User: The target is an MxaD family protein from Actinomycetes.

Target sequence: MTIVQLSKTTTLTAKADEVWSFVSDFGGYASWQPHIDAVEMQADGSRKVDFSRGDSVFDRIAAQDDAARSLTYELVPGQPGPMQHLAATFTVREAGDGSEVEYAIEADVPEEMQDGARVGIGADIDGALDGLNSKFGG

Starting binder: SKRRMTLFELLGAFLGYAFFMLFPDVEETKGNIAVFYITEKALKNLRKDLKDEVDVEVLDEEIDEFFDEKYYKVKIIQKEEAQ

The predicted pose of the binder on its target:
Amino acid sequence: MTIVQLSKTTTLTAKADEVWSFVSDFGGYASWQPHIDAVEMQADGSRKVDFSRGDSVFDRIAAQDDAARSLTYELVPGQPGPMQHLAATFTVREAGDGSEVEYAIEADVPEEMQDGARVGIGADIDGALDGLNSKFGG
Amino acid sequence: SKRRMTLFELLGAFLGYAFFMLFPDVEETKGNIAVFYITEKALKNLRKDLKDEVDVEVLDEEIDEFFDEKYYKVKIIQKEEAQ
């Protein structure tokens, strides 16, 4: 097992509170992340996320701090698959008259999958940040 | 001209985040060959979008009790570059 970690940022013209309200809507990610076809909220607050080209996952909020505008979510343990851990964090900050969003993903994957995982994480981060730029203007 | 992606890099680029849900058969996965358990949706997309890069053979099908849906054991073979 090895750790793959990648993060990127983007600057938006919208205010941090407006962007935070949007990103912290945990059930709404299919409306703006191009790799997500559907999100089905479960009774316990976890999500079933259907990906456009692949399988589905269940994930859940691991930590949310509204004052810091930070949301971390993670894979629900015990799902089929080779991954021991994946966590993703959105952080929204004030930046001038607008905002800055950081999207970071960390995954513990088999060593032989590490190169594919890095490429895939990068593509999903790029897609999510492109979705925010389309919504809020960069 | 450009350096060719490995099979796992190709699958990662294609599948993105969903790449982590591939369940490899490590004993049968080696080099330019990968053996995975995937859904019908993933199989259709893989065949459609990577037809020039990989050959895909369905080895078996089962019901995934966790997601209550059909999945396939597939052998994915990265095509050779022209020699």

Every structure and outcome here is computed rather than measured.

Tighter or looser binding after editing the binder's glutamate 9 to alanine, leucine 15 to phenylalanine and asparagine 45 to serine?

Expert: Neither, really, in the prediction. Ala9 removes a like charge near target Asp115, while Ser45 loses a hydrogen bond to target Ser52, so the effects may cancel. The start remains the incumbent, the design each mutant builds on.

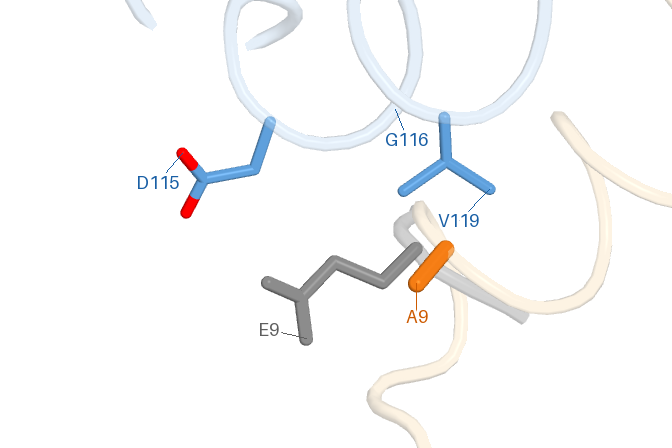
Glutamate 9 to alanine, with the old side chain gray, the new orange, and target Asp115, Gly116 and Val119 blue. Dashes in these pictures mark polar contacts in a single prediction; the description keeps to bonds found in a majority of the models.

User: Tell me whether phenylalanine 20 to tyrosine with lysine 41 to leucine affects binding.

Expert: It isn't predicted to, so the incumbent stays. Tyr20 touches less hydrophobic surface and Leu41 loses the salt bridge to target Asp37, but new packing of binder Phe8 against target Met113 may compensate.

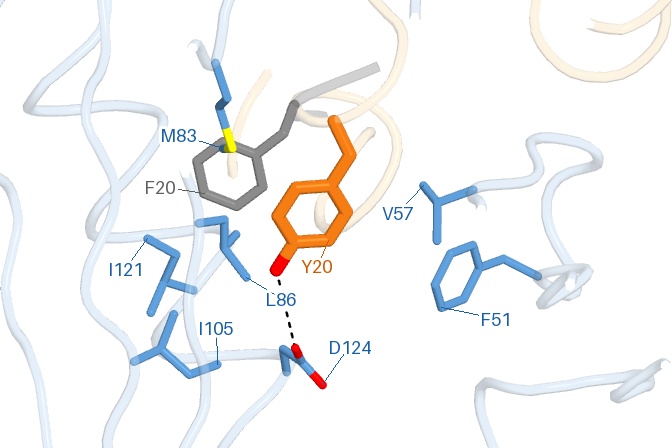
Phenylalanine 20 to tyrosine, with target Met83, Leu86 and Ile121.

User: Do phenylalanine 8 to isoleucine and glycine 16 to phenylalanine leave the target bound more firmly?

Expert: Yes, more firmly, as modelled, making this the incumbent. Ile8 rests against target Met113, whereas Phe8 only grazed the target. Phe16 merely brushes target Asp55 and Asp124. Added hydrophobic contact may help, though neither edit is isolated.

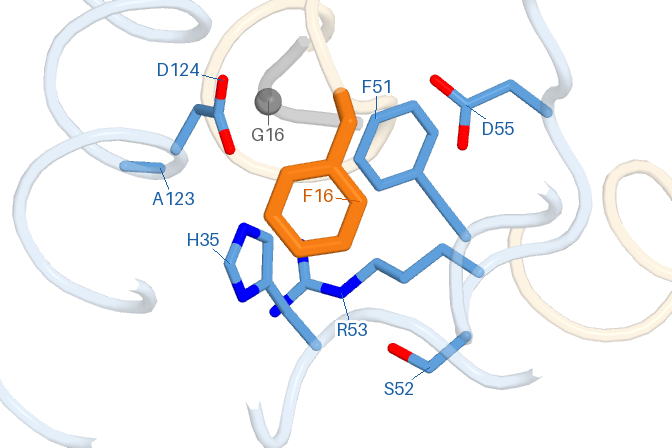
Glycine 16 to phenylalanine, with target His35, Phe51, Asp55 and Asp124.

User: Give a verdict on tyrosine 17 to isoleucine, phenylalanine 20 to leucine and phenylalanine 23 to arginine: tighter, looser or the same?

Expert: Tighter, by prediction, and all three carry forward. Ile17 trades a hydrogen bond to target Asp124 for contact with target Phe51 and Ile105. Leu20 reaches target Met83, Leu86 and Ile121, and Arg23 adds target Gly81. Aliphatic side chains may fit this hydrophobic patch better than rings.

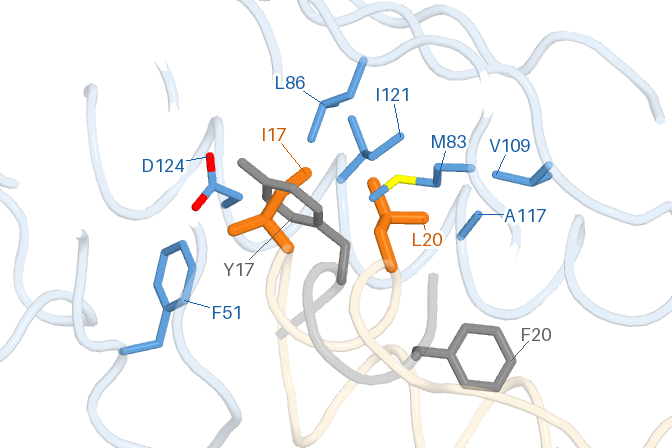
Tyrosine 17 to isoleucine and phenylalanine 20 to leucine, with target Phe51, Met83 and Ile121.

User: What comes of proline 24 to tyrosine with tyrosine 71 to lysine?

Expert: Improvement, as computed, giving a new incumbent. Tyr24 keeps proline's contacts with target Pro82 and Met113 and adds a hydrogen bond to target Glu112. Lys71 forms a salt bridge with target Asp55, where tyrosine had no steady partner. Either polar link could contribute.

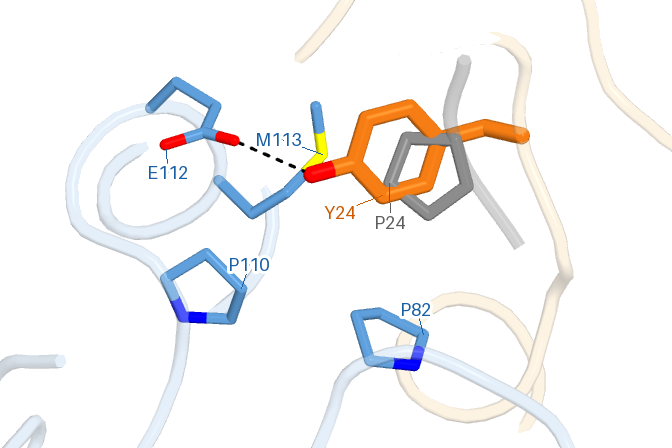
Proline 24 to tyrosine, with target Pro82, Glu112 and Met113.

User: Would I regret ordering glycine 12 to leucine, leucine 20 to tryptophan and isoleucine 38 to tyrosine?

Expert: Probably; predicted binding gets far worse. Trp20 loses target Ile121, and Leu12 meets target Gly116 where glycine left room, so crowding is plausible. Tyr38 remains peripheral.

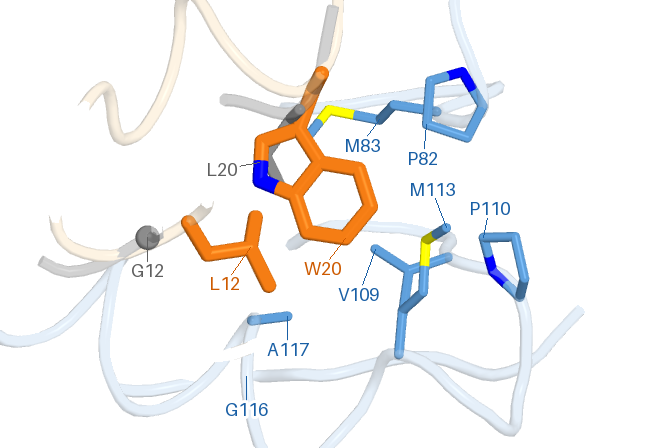
Leucine 20 to tryptophan and glycine 12 to leucine, with target Met83, Val109 and Gly116.

User: Tighter or looser after leucine 22 to glutamine, phenylalanine 36 to leucine and threonine 39 to isoleucine?

Expert: Far looser, the prediction says, with no reliable pose to interpret. In the incumbent, Leu22 touches target Asp55, Thr39 hydrogen-bonds to it, and Phe36 meets target Met113. Losing threonine's hydroxyl could be part of the cost.

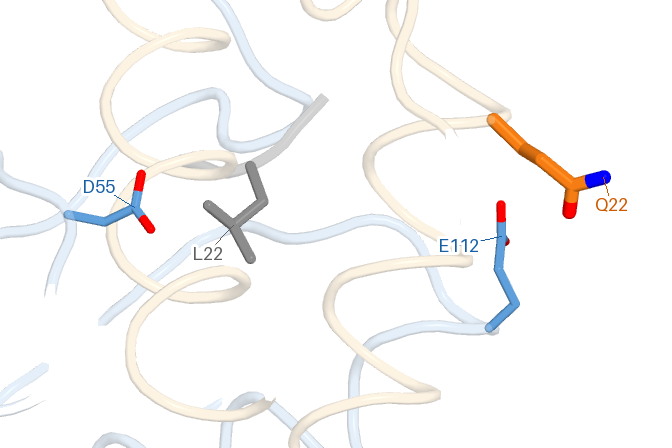
Leucine 22 to glutamine, overlaid on the incumbent's pose, with target Asp55 and Glu112.

User: Tell me whether arginine 3 to lysine with phenylalanine 14 to tyrosine affects binding.

Expert: It seems to: modelled binding weakens greatly. Position 3 still has no steady partner and Tyr14 keeps phenylalanine's hold on target Arg53, so local contacts don't explain it. Elsewhere, binder Phe16 loses target Phe51.

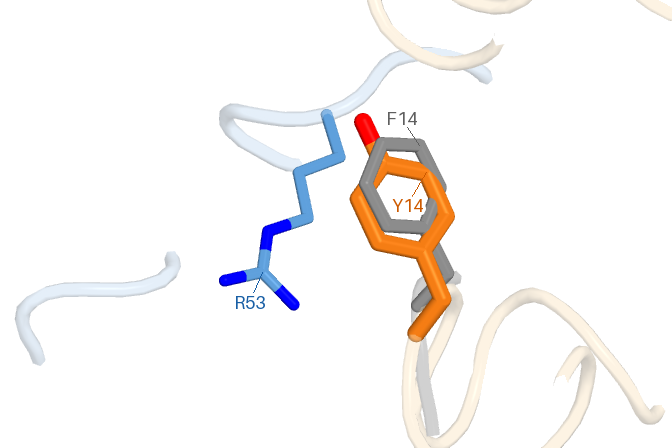
Phenylalanine 14 to tyrosine, with target Arg53.

User: I'm curious whether glutamate 9 to phenylalanine with phenylalanine 16 to alanine holds the target more firmly.

Expert: No, far less firmly, as predicted. Both positions disengage and the pose shifts. The incumbent's Phe16 lies against target His35, Phe51 and Ala123, a span probably beyond alanine, though the edit at 9 may share responsibility.

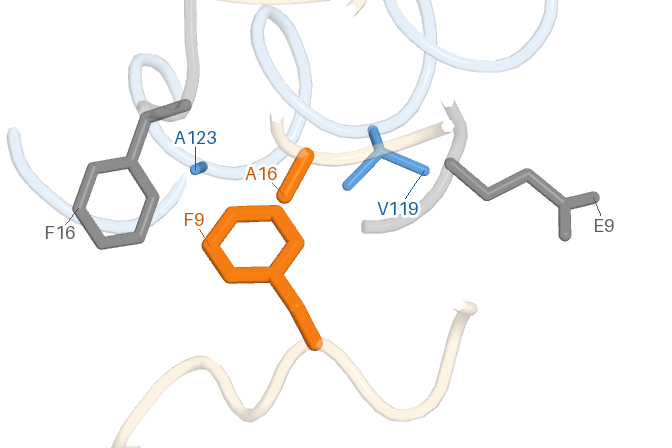
Phenylalanine 16 to alanine and glutamate 9 to phenylalanine, with the incumbent overlaid on the new pose, beside target Val119 and Ala123.

User: Your verdict on phenylalanine 16 to valine, isoleucine 17 to glutamate and leucine 20 to phenylalanine?

Expert: Looser, by prediction. Val16 loses target Phe51, while Glu17 gives up target Leu86 and Ile121 and brings a like charge near target Asp124. Phe20 stays well packed, so the other edits look likelier causes.

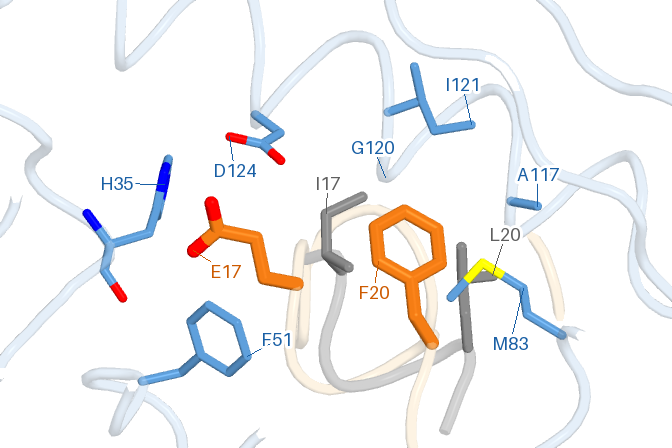
Leucine 20 to phenylalanine and isoleucine 17 to glutamate, with target Phe51, Met83 and Asp124.

User: A verdict on phenylalanine 14 to arginine, phenylalanine 19 to leucine and lysine 41 to tyrosine?

Expert: Decline, and a steep predicted one. No trustworthy pose emerges, so reasons are tentative: Arg14 may repel target Arg53, Leu19 may cover target Met113 less well, and Tyr41 cannot keep the salt bridge to target Asp37.

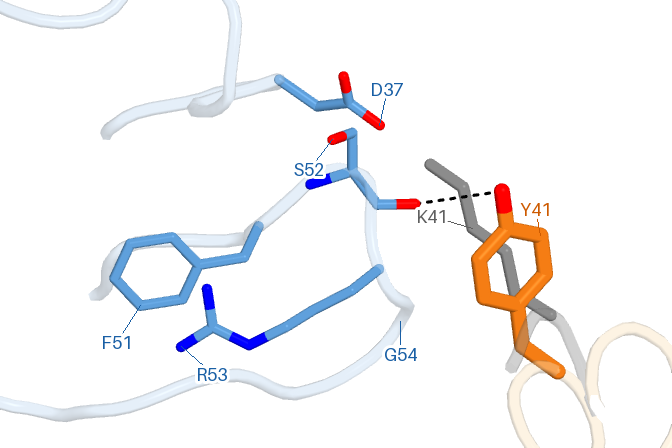
Lysine 41 to tyrosine, with target Asp37, Arg53 and Gly54.

User: Would I regret ordering alanine 13 to glycine, methionine 21 to arginine and lysine 41 to isoleucine?

Expert: Not really; expected binding is about unchanged, and the incumbent stays. Arg21 exchanges packing on target Leu75, Gln79 and Met83 for a salt bridge to target Asp55 and a hydrogen bond to target Ser56. That may offset the bridge lost at binder position 41. Gly13, like alanine, only skims the target.

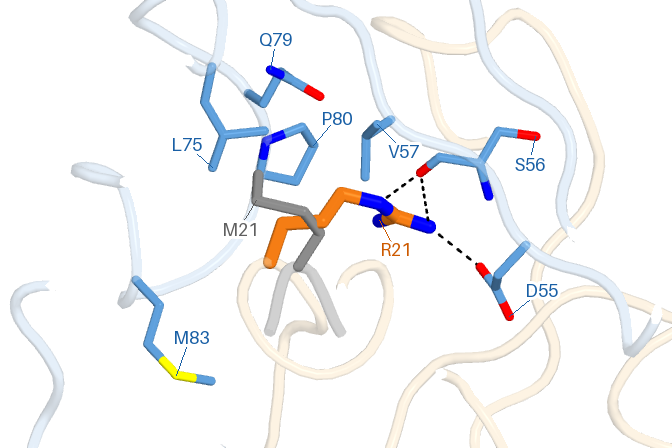
Methionine 21 to arginine, with target Asp55, Ser56 and Val57.

User: Tighter or looser after glutamate 9 to valine and phenylalanine 14 to aspartate?

Expert: Much looser, as computed. Val9 leaves target Asp115 and Val119, and Asp14 leaves target Arg53 despite their opposite charges. That arginine may favor a ring to lie against.

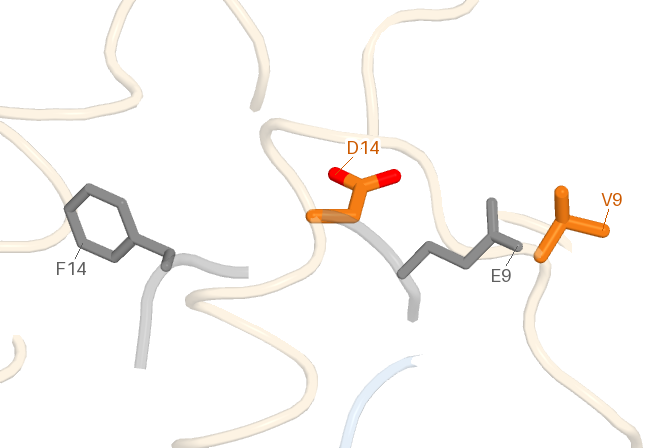
Glutamate 9 to valine and phenylalanine 14 to aspartate, with the incumbent overlaid on the new pose.

User: Tell me whether isoleucine 17 to valine, leucine 20 to valine and aspartate 49 to asparagine affect binding.

Expert: They seem to: predicted binding weakens sharply. Both valines lose target Ile121, suggesting they are too short to fill the hydrophobic patch. Asn49 gives up only a glancing contact with target Arg53.

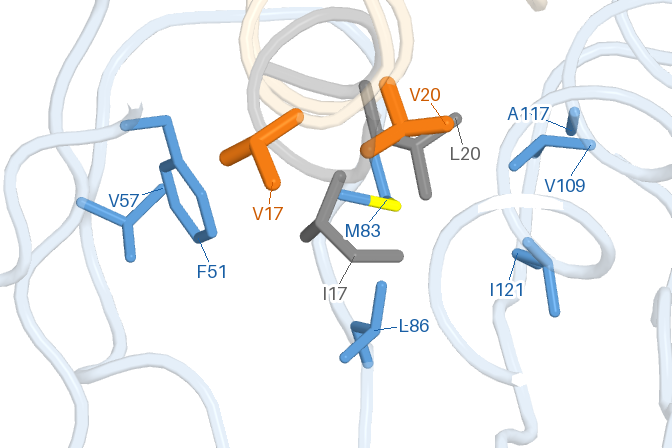
Isoleucine 17 and leucine 20 to valine, with target Leu86, Val109 and Ile121.

User: Does isoleucine 17 to alanine with isoleucine 38 to threonine hold the target more firmly than the incumbent does?

Expert: No, far less firmly, as modelled. Ala17 loses target Phe51, Leu86 and Ile121, and the pose shifts. Binder Ile38 was hardly engaged, so a lost anchor at 17 seems likelier.

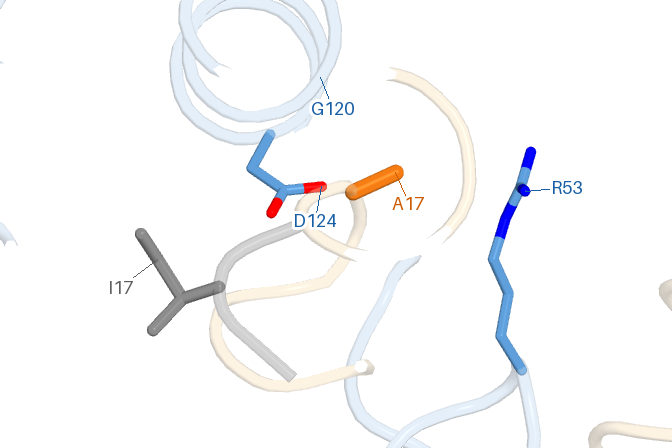
Isoleucine 17 to alanine, with the incumbent overlaid on the new pose, beside target Arg53, Gly120 and Asp124.

User: Your verdict on isoleucine 17 to threonine, leucine 22 to valine and phenylalanine 36 to tyrosine?

Expert: Looser, in the prediction. Thr17 hydrogen-bonds to target Asp124 but loses target Phe51 and Ile121. Tyr36 leaves target Met113, while Val22 keeps target Asp55. The new bond apparently cannot replace the lost packing.

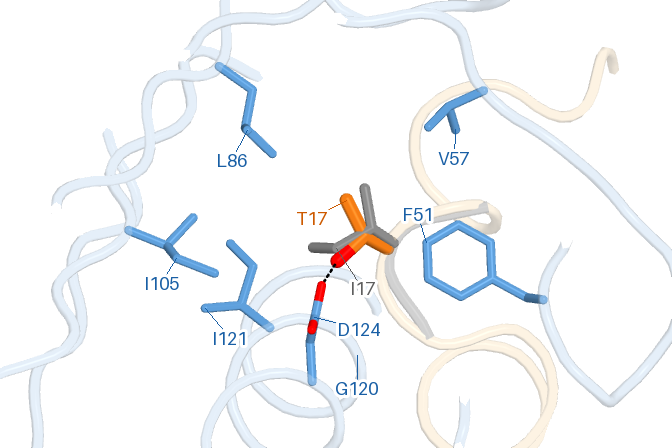
Isoleucine 17 to threonine, with target Phe51, Leu86 and Asp124.

User: A verdict on glutamate 9 to arginine, alanine 13 to glutamate and phenylalanine 14 to tryptophan?

Expert: Decline, as computed. Arg9 removes the like charge beside target Asp115 without forming a salt bridge, Glu13 meets target Val119, and Trp14 keeps target Arg53. The cost may lie nearby, where binder Leu15, Phe16 and Ala18 lose contacts.

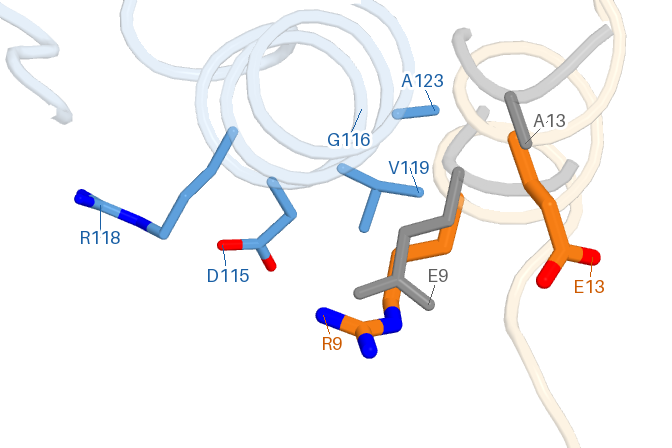
Glutamate 9 to arginine and alanine 13 to glutamate, with target Asp115 and Val119.

User: Would I regret ordering glycine 12 to leucine, phenylalanine 14 to tryptophan and asparagine 45 to threonine?

Expert: Probably; expected binding is far worse. Trp14 keeps target Arg53, but Thr45 loses the hydrogen bond to that residue's backbone. Leu12 again meets target Gly116, perhaps wedging the helices apart.

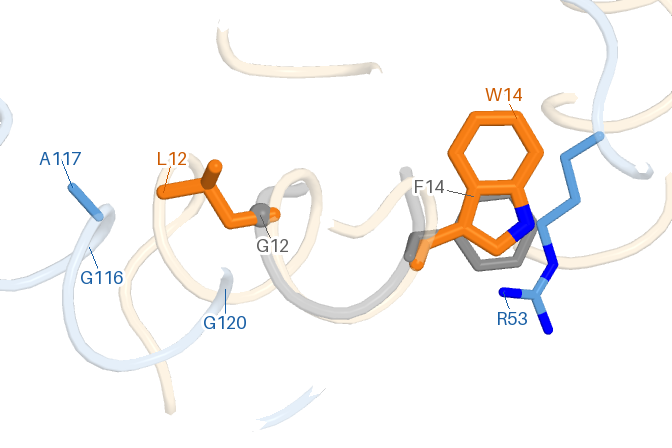
Glycine 12 to leucine and phenylalanine 14 to tryptophan, with target Arg53 and Gly116.

User: Tighter or looser after isoleucine 8 to valine and leucine 20 to isoleucine?

Expert: Far looser, by prediction. Val8 only grazes target Met113, and Ile20 loses target Met83 and Ile121. Length and branching seem to matter even between similar side chains.

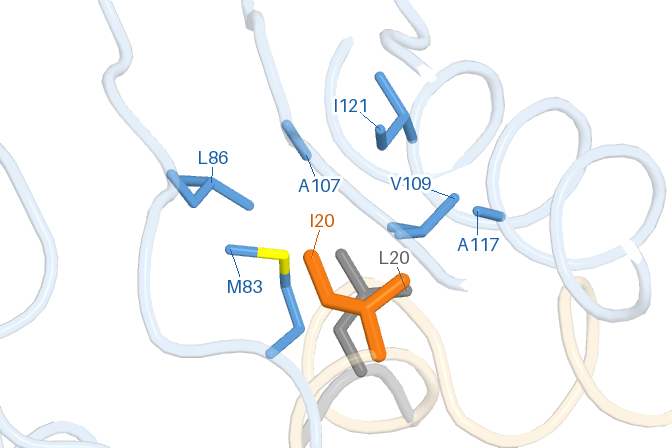
Leucine 20 to isoleucine, with target Met83, Val109 and Ile121.

User: Which design ranks best overall?

Expert: The fifth mutant, predicted to bind far better than the start. It carries Ile8, Phe16, Ile17, Leu20, Arg23, Tyr24 and Lys71.

Its sequence: SKRRMTLIELLGAFLFIAFLMLRYDVEETKGNIAVFYITEKALKNLRKDLKDEVDVEVLDEEIDEFFDEKKYKVKIIQKEEAQ

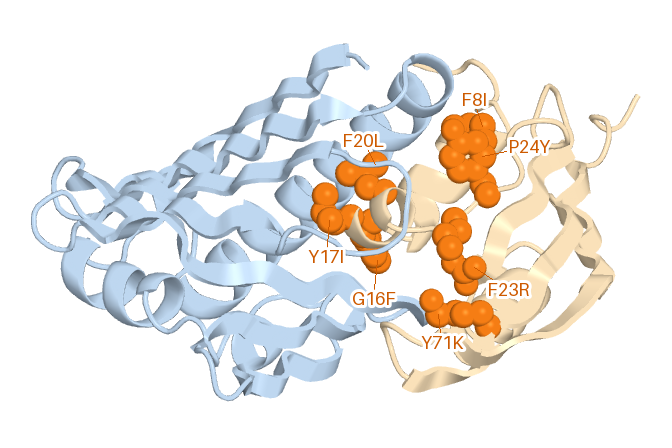
The whole final complex, target pale blue and binder pale orange, with side chains that differ from the start as orange spheres.

User: What does this target want from a binder?

Expert: The predictions favor a closely fitted hydrophobic center: binder Ile17 and Leu20 in the patch formed by target Phe51, Met83, Leu86 and Ile121, with binder Phe16 alongside. Binder Ile8, Phe19 and Phe36 cover target Met113, binder Phe14 lies against target Arg53, and the unedited Phe66 and Phe67 meet target Phe58 and Pro80.

Around that center, they favor polar partners: binder Thr39 and Lys71 for target Asp55, Tyr24 for target Glu112, and Asn45 for the target's Arg53 backbone. Binder positions 21 and 41 appear more tolerant.

They disfavor mutants with shorter or polar side chains at binder position 17, smaller ones at 16, bulk at 12, or replacements for Phe14 or Leu20. Because the edits come in groups, each of these preferences remains an inference.